# Editing a nanobody against a bacterial T9SS domain protein

The binder covers a surface of beta strands on a bacterial T9SS C-terminal target domain-containing protein, where tyrosine rings and aliphatic side chains lie among lysines and exposed backbone. It is a nanobody (VHH) that reaches this surface through its three binding loops, CDR1, CDR2 and chiefly CDR3.

Target sequence: MLSVKPISENIPNEFQLYQNYPNPFNPSTEIKFSIPNDVHVNIRIYNLTGEEVLTLLDEDKTTGYYSIIFEGSNFASGVYFYKLEAGSFSDVKKMVLIK

Starting binder sequence: QVQLQESGGGLVMTGGSLRLSCAVSGRTRSIQAMAWFRQAPGKEREFVSGMNLYGGSTYSADSVKDRFTISRDKTKNTVYLQMNSLKPEDTAVYYCAASLLGLWGGRHRPGKYDYWGQGTQVTVSS

Numbering runs sequentially along each chain, without an antibody scheme. All structures and outcomes here are computed predictions, not measurements. Each step edits the working design, the best binder so far, and is compared with it.

## Step 1: p.Gly106Ala

If p.Gly106Ala is engineered into this binder, the target is predicted to find it a looser partner. Gly106 in CDR3 only grazes the target's Asn10, and with alanine the model cannot place the binder reliably. The loop may need glycine's flexibility or small size here. The edit is dropped.

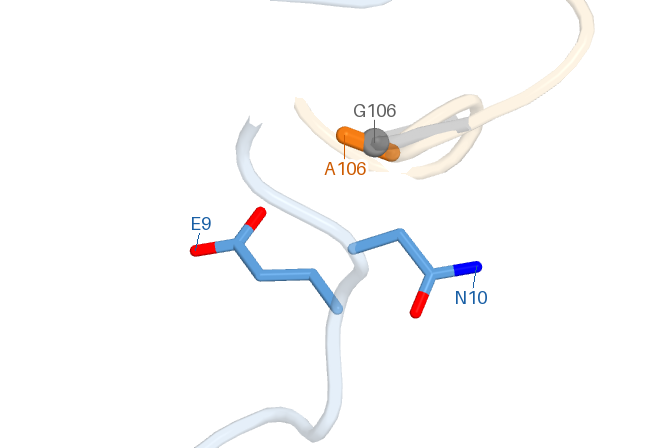
Close-up of p.Gly106Ala near target Glu9 and Asn10, with the old side chain gray, the new one orange and target residues blue. The close-ups each come from a single predicted structure, whose polar contacts are dashed; a bond that most other predictions lack is treated as absent in the text.

## Step 2: p.Leu101Ile/p.Gly105Ile

Of the two, the working design and the p.Leu101Ile/p.Gly105Ile variant, the better predicted binder is the working design. In CDR3, Leu101 nestles against target Leu57, Lys61, Tyr66 and Ile68, while Gly105 brushes Tyr65. The variant has no dependable pose. Branching next to the backbone could disturb either site, and neither edit is kept.

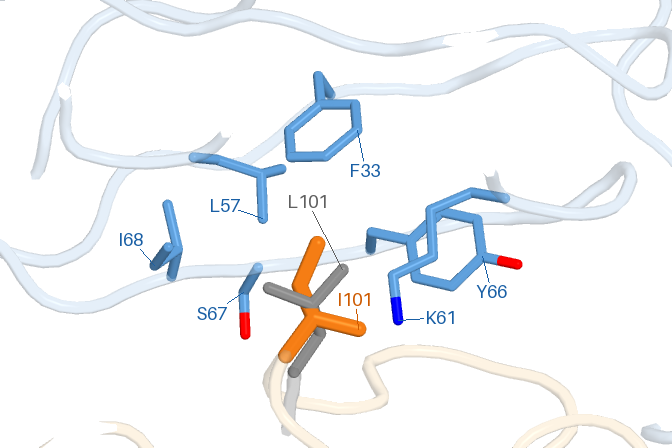
The p.Leu101Ile edit among target Leu57, Lys61, Tyr66 and Ile68.

## Step 3: p.Arg109Lys

Set against the working design, p.Arg109Lys is judged worse in predicted binding and is discarded. Arg109 in CDR3 only skims target Ile11, yet lysine leaves the docking uncertain. The positive charge survives, so arginine's shape or hydrogen bonding may matter, though this faint contact does not explain the loss.

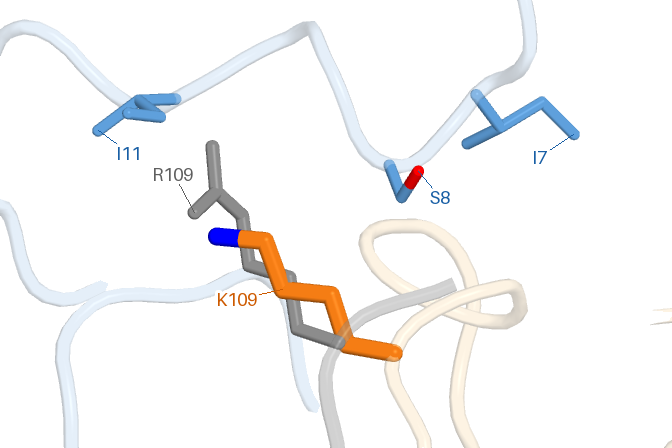
The p.Arg109Lys edit beside target Ile7, Ser8 and Ile11.

## Step 4: p.Tyr54Ile

With p.Tyr54Ile, modelled binding worsens. Tyr54 in CDR2 rests on target Ile69, and the isoleucine variant yields no trustworthy complex. Greasiness alone seems a poor substitute for a broad ring, and tyrosine stays.

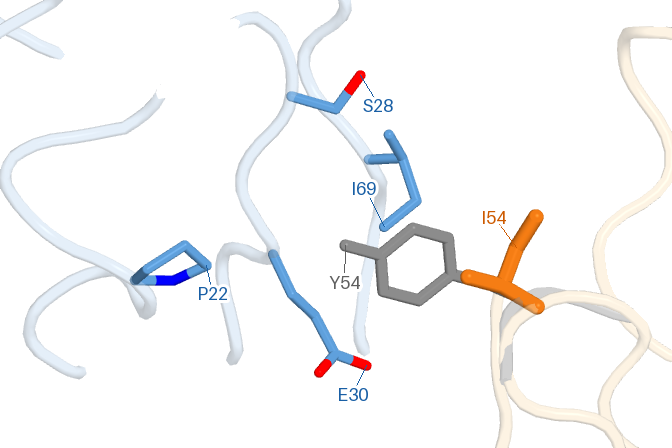
The p.Tyr54Ile edit near target Ser28, Glu30 and Ile69.

## Step 5: p.Asp114Tyr

After p.Asp114Tyr, the predicted affinity for the target is lower. Asp114 in CDR3 forms a salt bridge with target Lys61, which neutral tyrosine cannot do, and the variant's placement is unresolved. Lost charge or added bulk could be responsible, and aspartate remains.

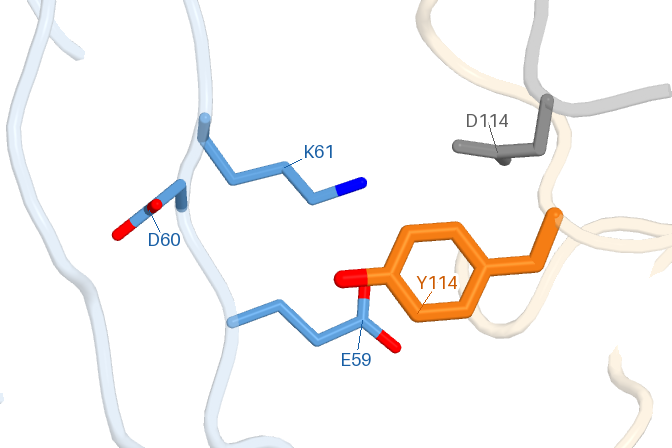
The p.Asp114Tyr edit beside target Glu59, Asp60 and Lys61.

## Step 6: p.Trp104Phe/p.Asp114Trp

Relative to the working design, p.Trp104Phe/p.Asp114Trp makes the computed interaction weaker. Trp104 in CDR3 lies against target Tyr18, Lys32, Tyr65, Tyr66 and Ser67, and hydrogen bonds to the backbones of Tyr65 and Tyr66. The pair shrinks this ring and removes the charge that Asp114 offers target Lys61. No firm pose emerges, either edit could be the cause, and both are dropped.

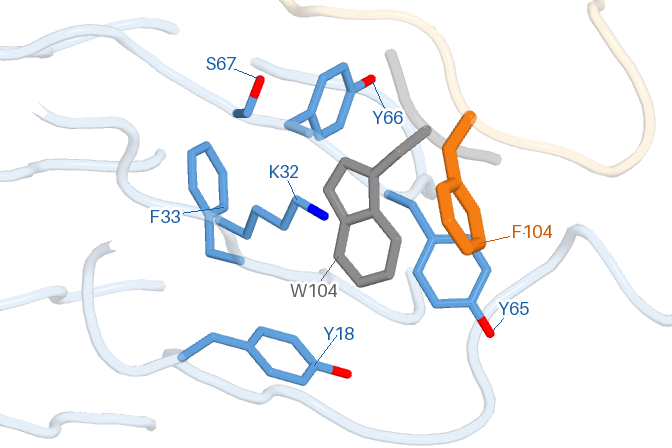
The p.Trp104Phe edit, laid onto the earlier design's pose, among target Tyr18, Lys32, Tyr65 and Tyr66.

## Step 7: p.Gln32Val

With p.Gln32Val built in, the target is expected to find the binder a looser partner. Gln32 in CDR1 contacts target Ile68 and Ile69 and hydrogen bonds to the latter's backbone. Valine is shorter and has no amide, which may be why the variant cannot be docked with confidence. Glutamine stays.

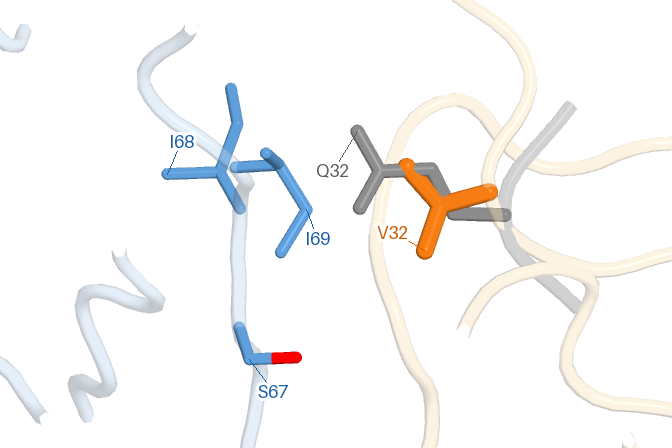
The p.Gln32Val edit beside target Ser67, Ile68 and Ile69.

## Step 8: p.Gly105Pro

Between the working design and the p.Gly105Pro variant, the prediction favors the working design. Gly105 lightly touches target Tyr65, and proline leaves the binding mode undefined. As with isoleucine in step 2, a more restrictive residue may distort CDR3 just after Trp104. Glycine is retained.

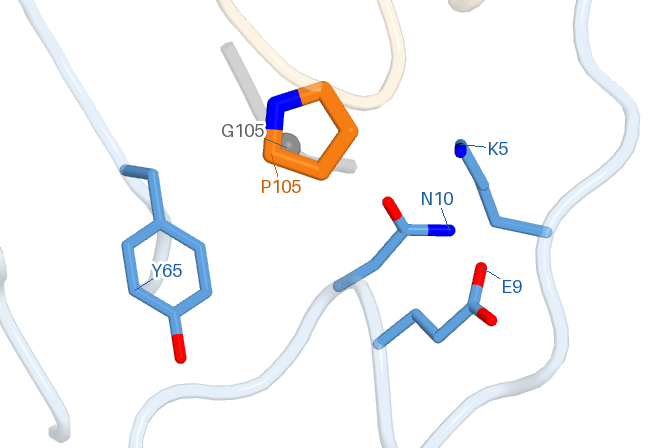
The p.Gly105Pro edit near target Glu9, Asn10 and Tyr65.

## Step 9: p.Gln32Phe/p.His108Pro

The p.Gln32Phe/p.His108Pro variant is judged worse than the working design in modelled binding. Phenylalanine removes the amide that the binder presents to target Ile68 and Ile69. His108 has no lasting target contact, but proline could reshape CDR3. The model settles on no pose, the two effects cannot be separated, and neither edit is kept.

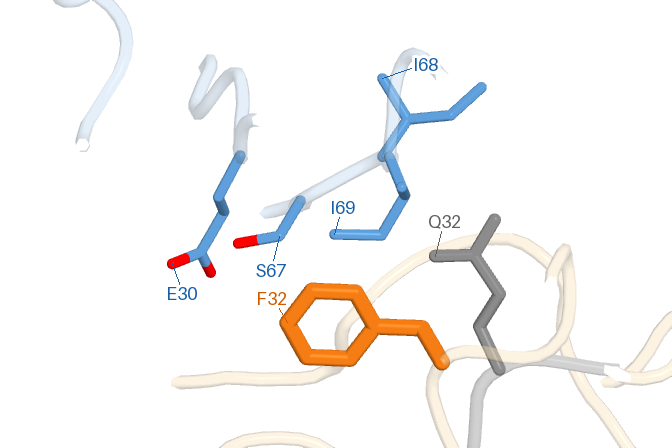
The p.Gln32Phe edit near target Glu30, Ile68 and Ile69.

## Step 10: p.Gly111Asp

With p.Gly111Asp, predicted binding improves. This CDR3 position only grazes target Thr62, both before and after, so the contacts do not explain the gain. Aspartate might steady the loop or offset the binder's neighboring positive charges. The edit joins the working design.

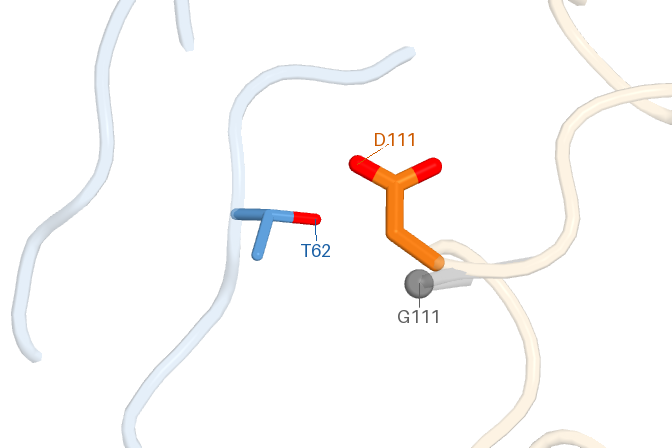
The p.Gly111Asp edit beside target Thr62.

## Step 11: p.Trp104Val

After p.Trp104Val, the computed affinity is far lower. Valine cannot span the patch that tryptophan covers, from target Tyr18 and Lys32 to Tyr65, Tyr66 and Ser67, and no credible pose remains. This lone edit suggests that the large ring is a main anchor, and tryptophan stays.

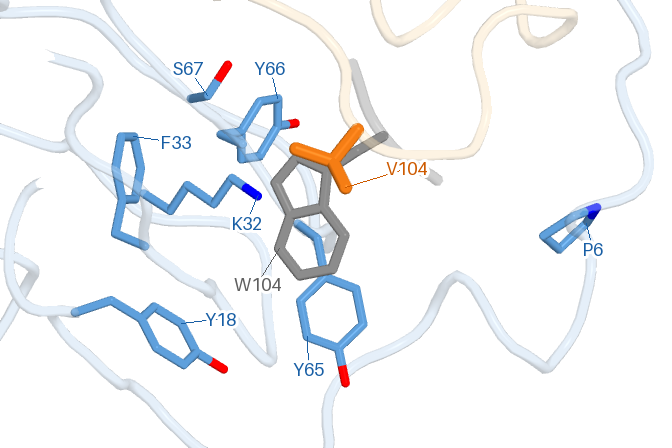
The p.Trp104Val edit among target Tyr18, Lys32, Tyr65, Tyr66 and Ser67.

## Step 12: p.Arg107Glu/p.Lys112Gln

Relative to the working design, p.Arg107Glu/p.Lys112Gln makes the predicted interaction much stronger. Arg107 has no steady target contact, whereas Glu107 just reaches target Asn10. Gln112 keeps the lysine's packing on target Tyr66 but gives up its hydrogen bond to the Thr63 backbone. The binder's Arg109 now bonds to that backbone, and its Asp111 settles onto target Thr62.

Shedding positive charge may let CDR3 lie more snugly, although neither edit can be credited alone. Both are carried forward.

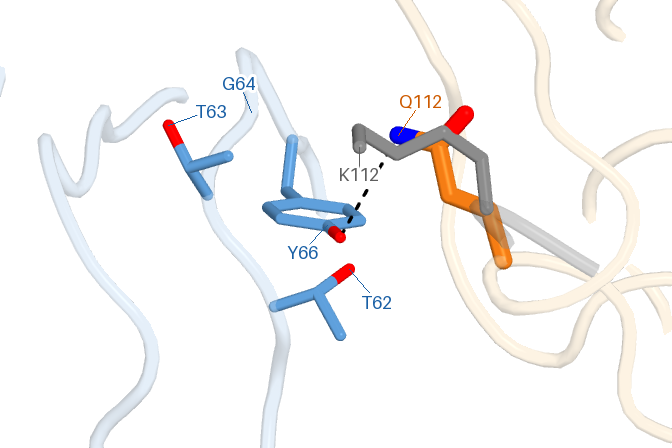
The p.Lys112Gln edit near target Thr62, Thr63, Gly64 and Tyr66.

## Step 13: p.Tyr54Arg

If p.Tyr54Arg is introduced, the target is predicted to find the binder a far looser partner. Tyr54 now lies against target Glu30 and Ile69, and arginine keeps only Ile69, despite a charge that could complement the glutamate. Elsewhere, binder Trp104 loses its packing on target Ser67, and binder Asp114 approaches the like-charged target Glu59. The ring may help seat the whole binder, and it is retained.

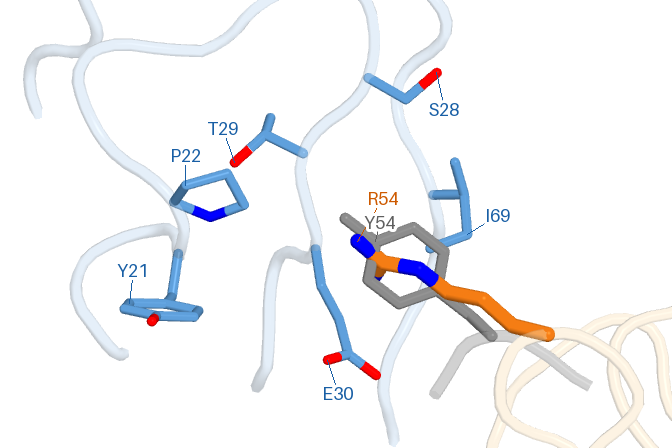
The p.Tyr54Arg edit near target Ser28, Thr29, Glu30 and Ile69.

## Step 14: p.Gln32Asp/p.Tyr59Asn

Of the working design and the p.Gln32Asp/p.Tyr59Asn variant, the working design is by far the better predicted binder. Aspartate puts a short, charged group where glutamine meets target Ile68 and Ile69. Tyr59 in CDR2 makes no stable target contact but might support the binder's loops. The variant cannot be placed reliably, either edit may contribute, and both are discarded.

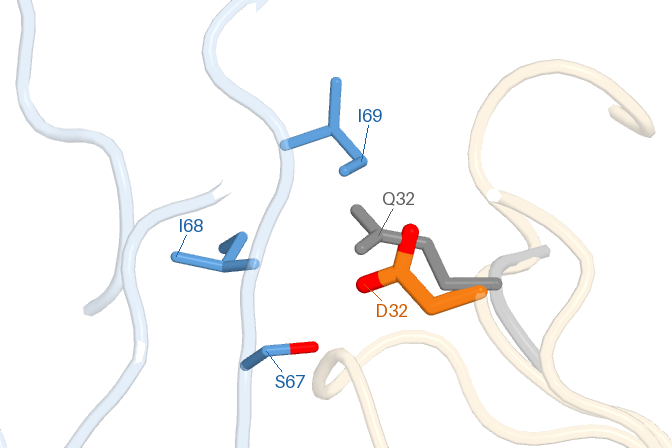
The p.Gln32Asp edit, laid onto the earlier design's pose, beside target Ser67, Ile68 and Ile69.

## Step 15: p.Leu103Ile

Set against the working design, p.Leu103Ile is judged better in predicted binding. Both side chains sit on target Tyr66. Farther off, binder Tyr54 gains contact with target Thr29, while binder Gln32 loses its hydrogen bond to the Ile69 backbone. Isoleucine favors extended backbone and may suit this stretch of CDR3, which pairs with a target strand. The edit is carried forward.

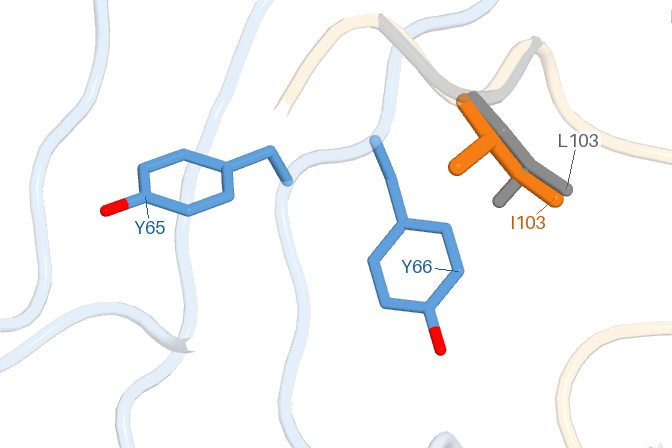
The p.Leu103Ile edit beside target Tyr65 and Tyr66.

## Step 16: p.Tyr54Glu

With p.Tyr54Glu, modelled binding worsens sharply. In the working design, Tyr54 spreads over target Ser28, Thr29, Glu30 and Ile69 and hydrogen bonds to the Ser28 backbone. The glutamate variant has no convincing pose, probably because the ring is gone, perhaps with added repulsion from Glu30. The edit is dropped.

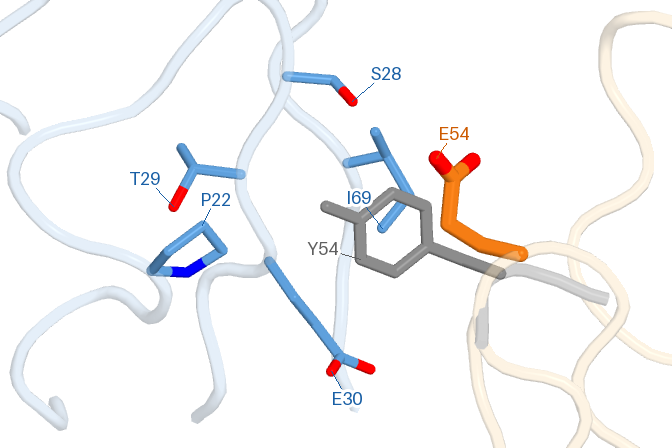
The p.Tyr54Glu edit, laid onto the earlier design's pose, near target Ser28, Thr29, Glu30 and Ile69.

## Step 17: p.Tyr54Ile

After p.Tyr54Ile, now made in the current working design, the expected affinity is lower. Isoleucine holds on to target Ile69 but loses Ser28, Thr29, Glu30 and the hydrogen bond. Hydrophobic, positive and negative replacements all fall short, which points to tyrosine's shape and reach. Tyrosine stays.

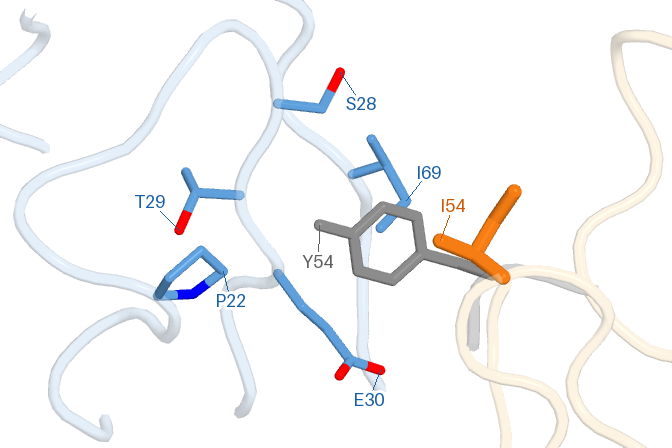
The p.Tyr54Ile edit among target Ser28, Thr29, Glu30 and Ile69.

## Step 18: p.Asp111Asn/p.Asp114Glu

Relative to the working design, p.Asp111Asn/p.Asp114Glu leaves the computed interaction about the same. Asn111 keeps the packing on target Thr62 and adds a hydrogen bond to it, while binder Arg109 loses its own bond to Thr62 and leans on Thr63. Asp114 by now has no steady target contact; the longer Glu114 forms a salt bridge with target Lys61 but also nears the like-charged Glu59. Gains and losses may cancel, and the pair is not adopted.

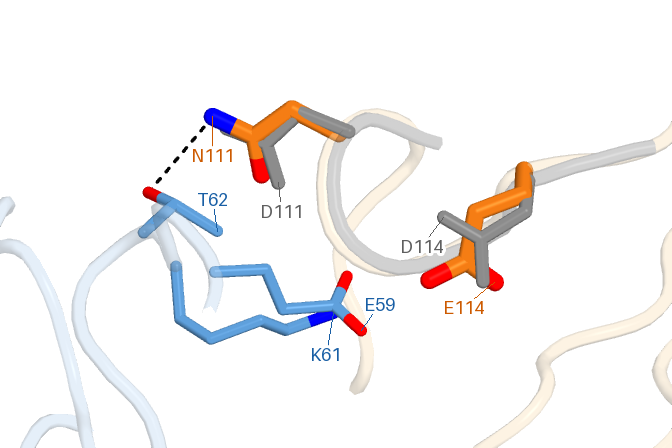
The p.Asp111Asn/p.Asp114Glu edits near target Glu59, Lys61 and Thr62.

## Step 19: p.Gln112Phe

With p.Gln112Phe engineered in, the target is predicted to find the binder a much looser partner. Gln112 packs against target Tyr66, and although phenylalanine might seem able to stack there, the model finds no secure pose. The site may need a slim, flexible, polar side chain, as both lysine and glutamine provide. Glutamine is kept.

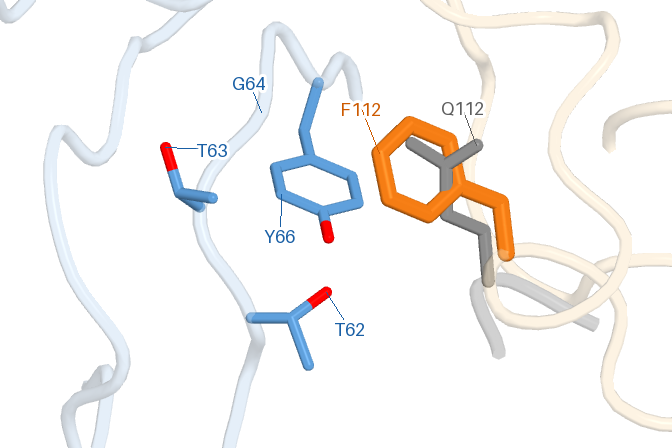
The p.Gln112Phe edit near target Thr62, Thr63, Gly64 and Tyr66.

## The resulting design

The best design overall carries p.Leu103Ile/p.Arg107Glu/p.Gly111Asp/p.Lys112Gln, all in CDR3. It is predicted to bind far better than the starting nanobody, and its interface is modelled with confidence.

Final binder sequence: QVQLQESGGGLVMTGGSLRLSCAVSGRTRSIQAMAWFRQAPGKEREFVSGMNLYGGSTYSADSVKDRFTISRDKTKNTVYLQMNSLKPEDTAVYYCAASLLGIWGGEHRPDQYDYWGQGTQVTVSS

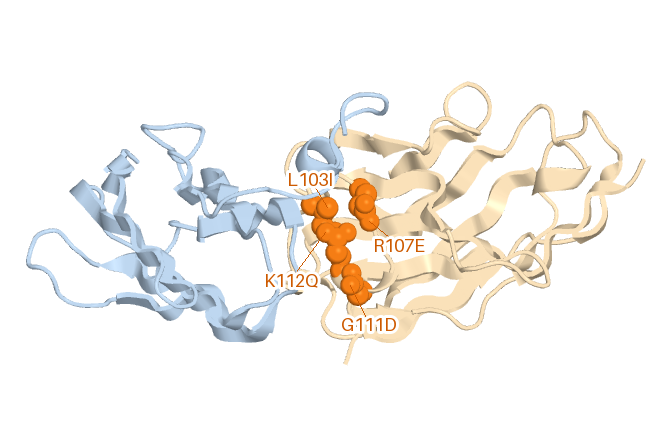
The final complex, with the target pale blue, the binder pale orange and the side chains that differ from the start as orange spheres.

## What this target wants from a binder

The predictions favor a CDR3 that lies along the target strand from Tyr65 to Ile68. Binder Gly102 and Trp104 pair their backbones with target Ser67 and Tyr65, while Trp104 supplies a large ring and Leu101 and Ile103 add aliphatic packing around target Tyr66. From the other loops, the predictions favor tyrosine at binder position 54, bridging target Ser28, Thr29, Glu30 and Ile69, and glutamine at 32, against target Ile69.

Further along CDR3, they favor polar side chains and less positive charge than at the start. Glu107 meets target Asn10 and Ile11, Arg109 hydrogen bonds to target Thr62 and Thr63, Asp111 rests on target Thr62, and Gln112 lies on target Tyr66.

The changes to avoid, by these predictions, are shrinking Trp104, replacing Tyr54 or Gln32, swapping Arg109 for lysine, and putting aromatic rings at binder positions 112 or 114. Glycine is favored at binder positions 105 and 106, where it hardly touches the target but probably lets the loop take the shape this surface requires.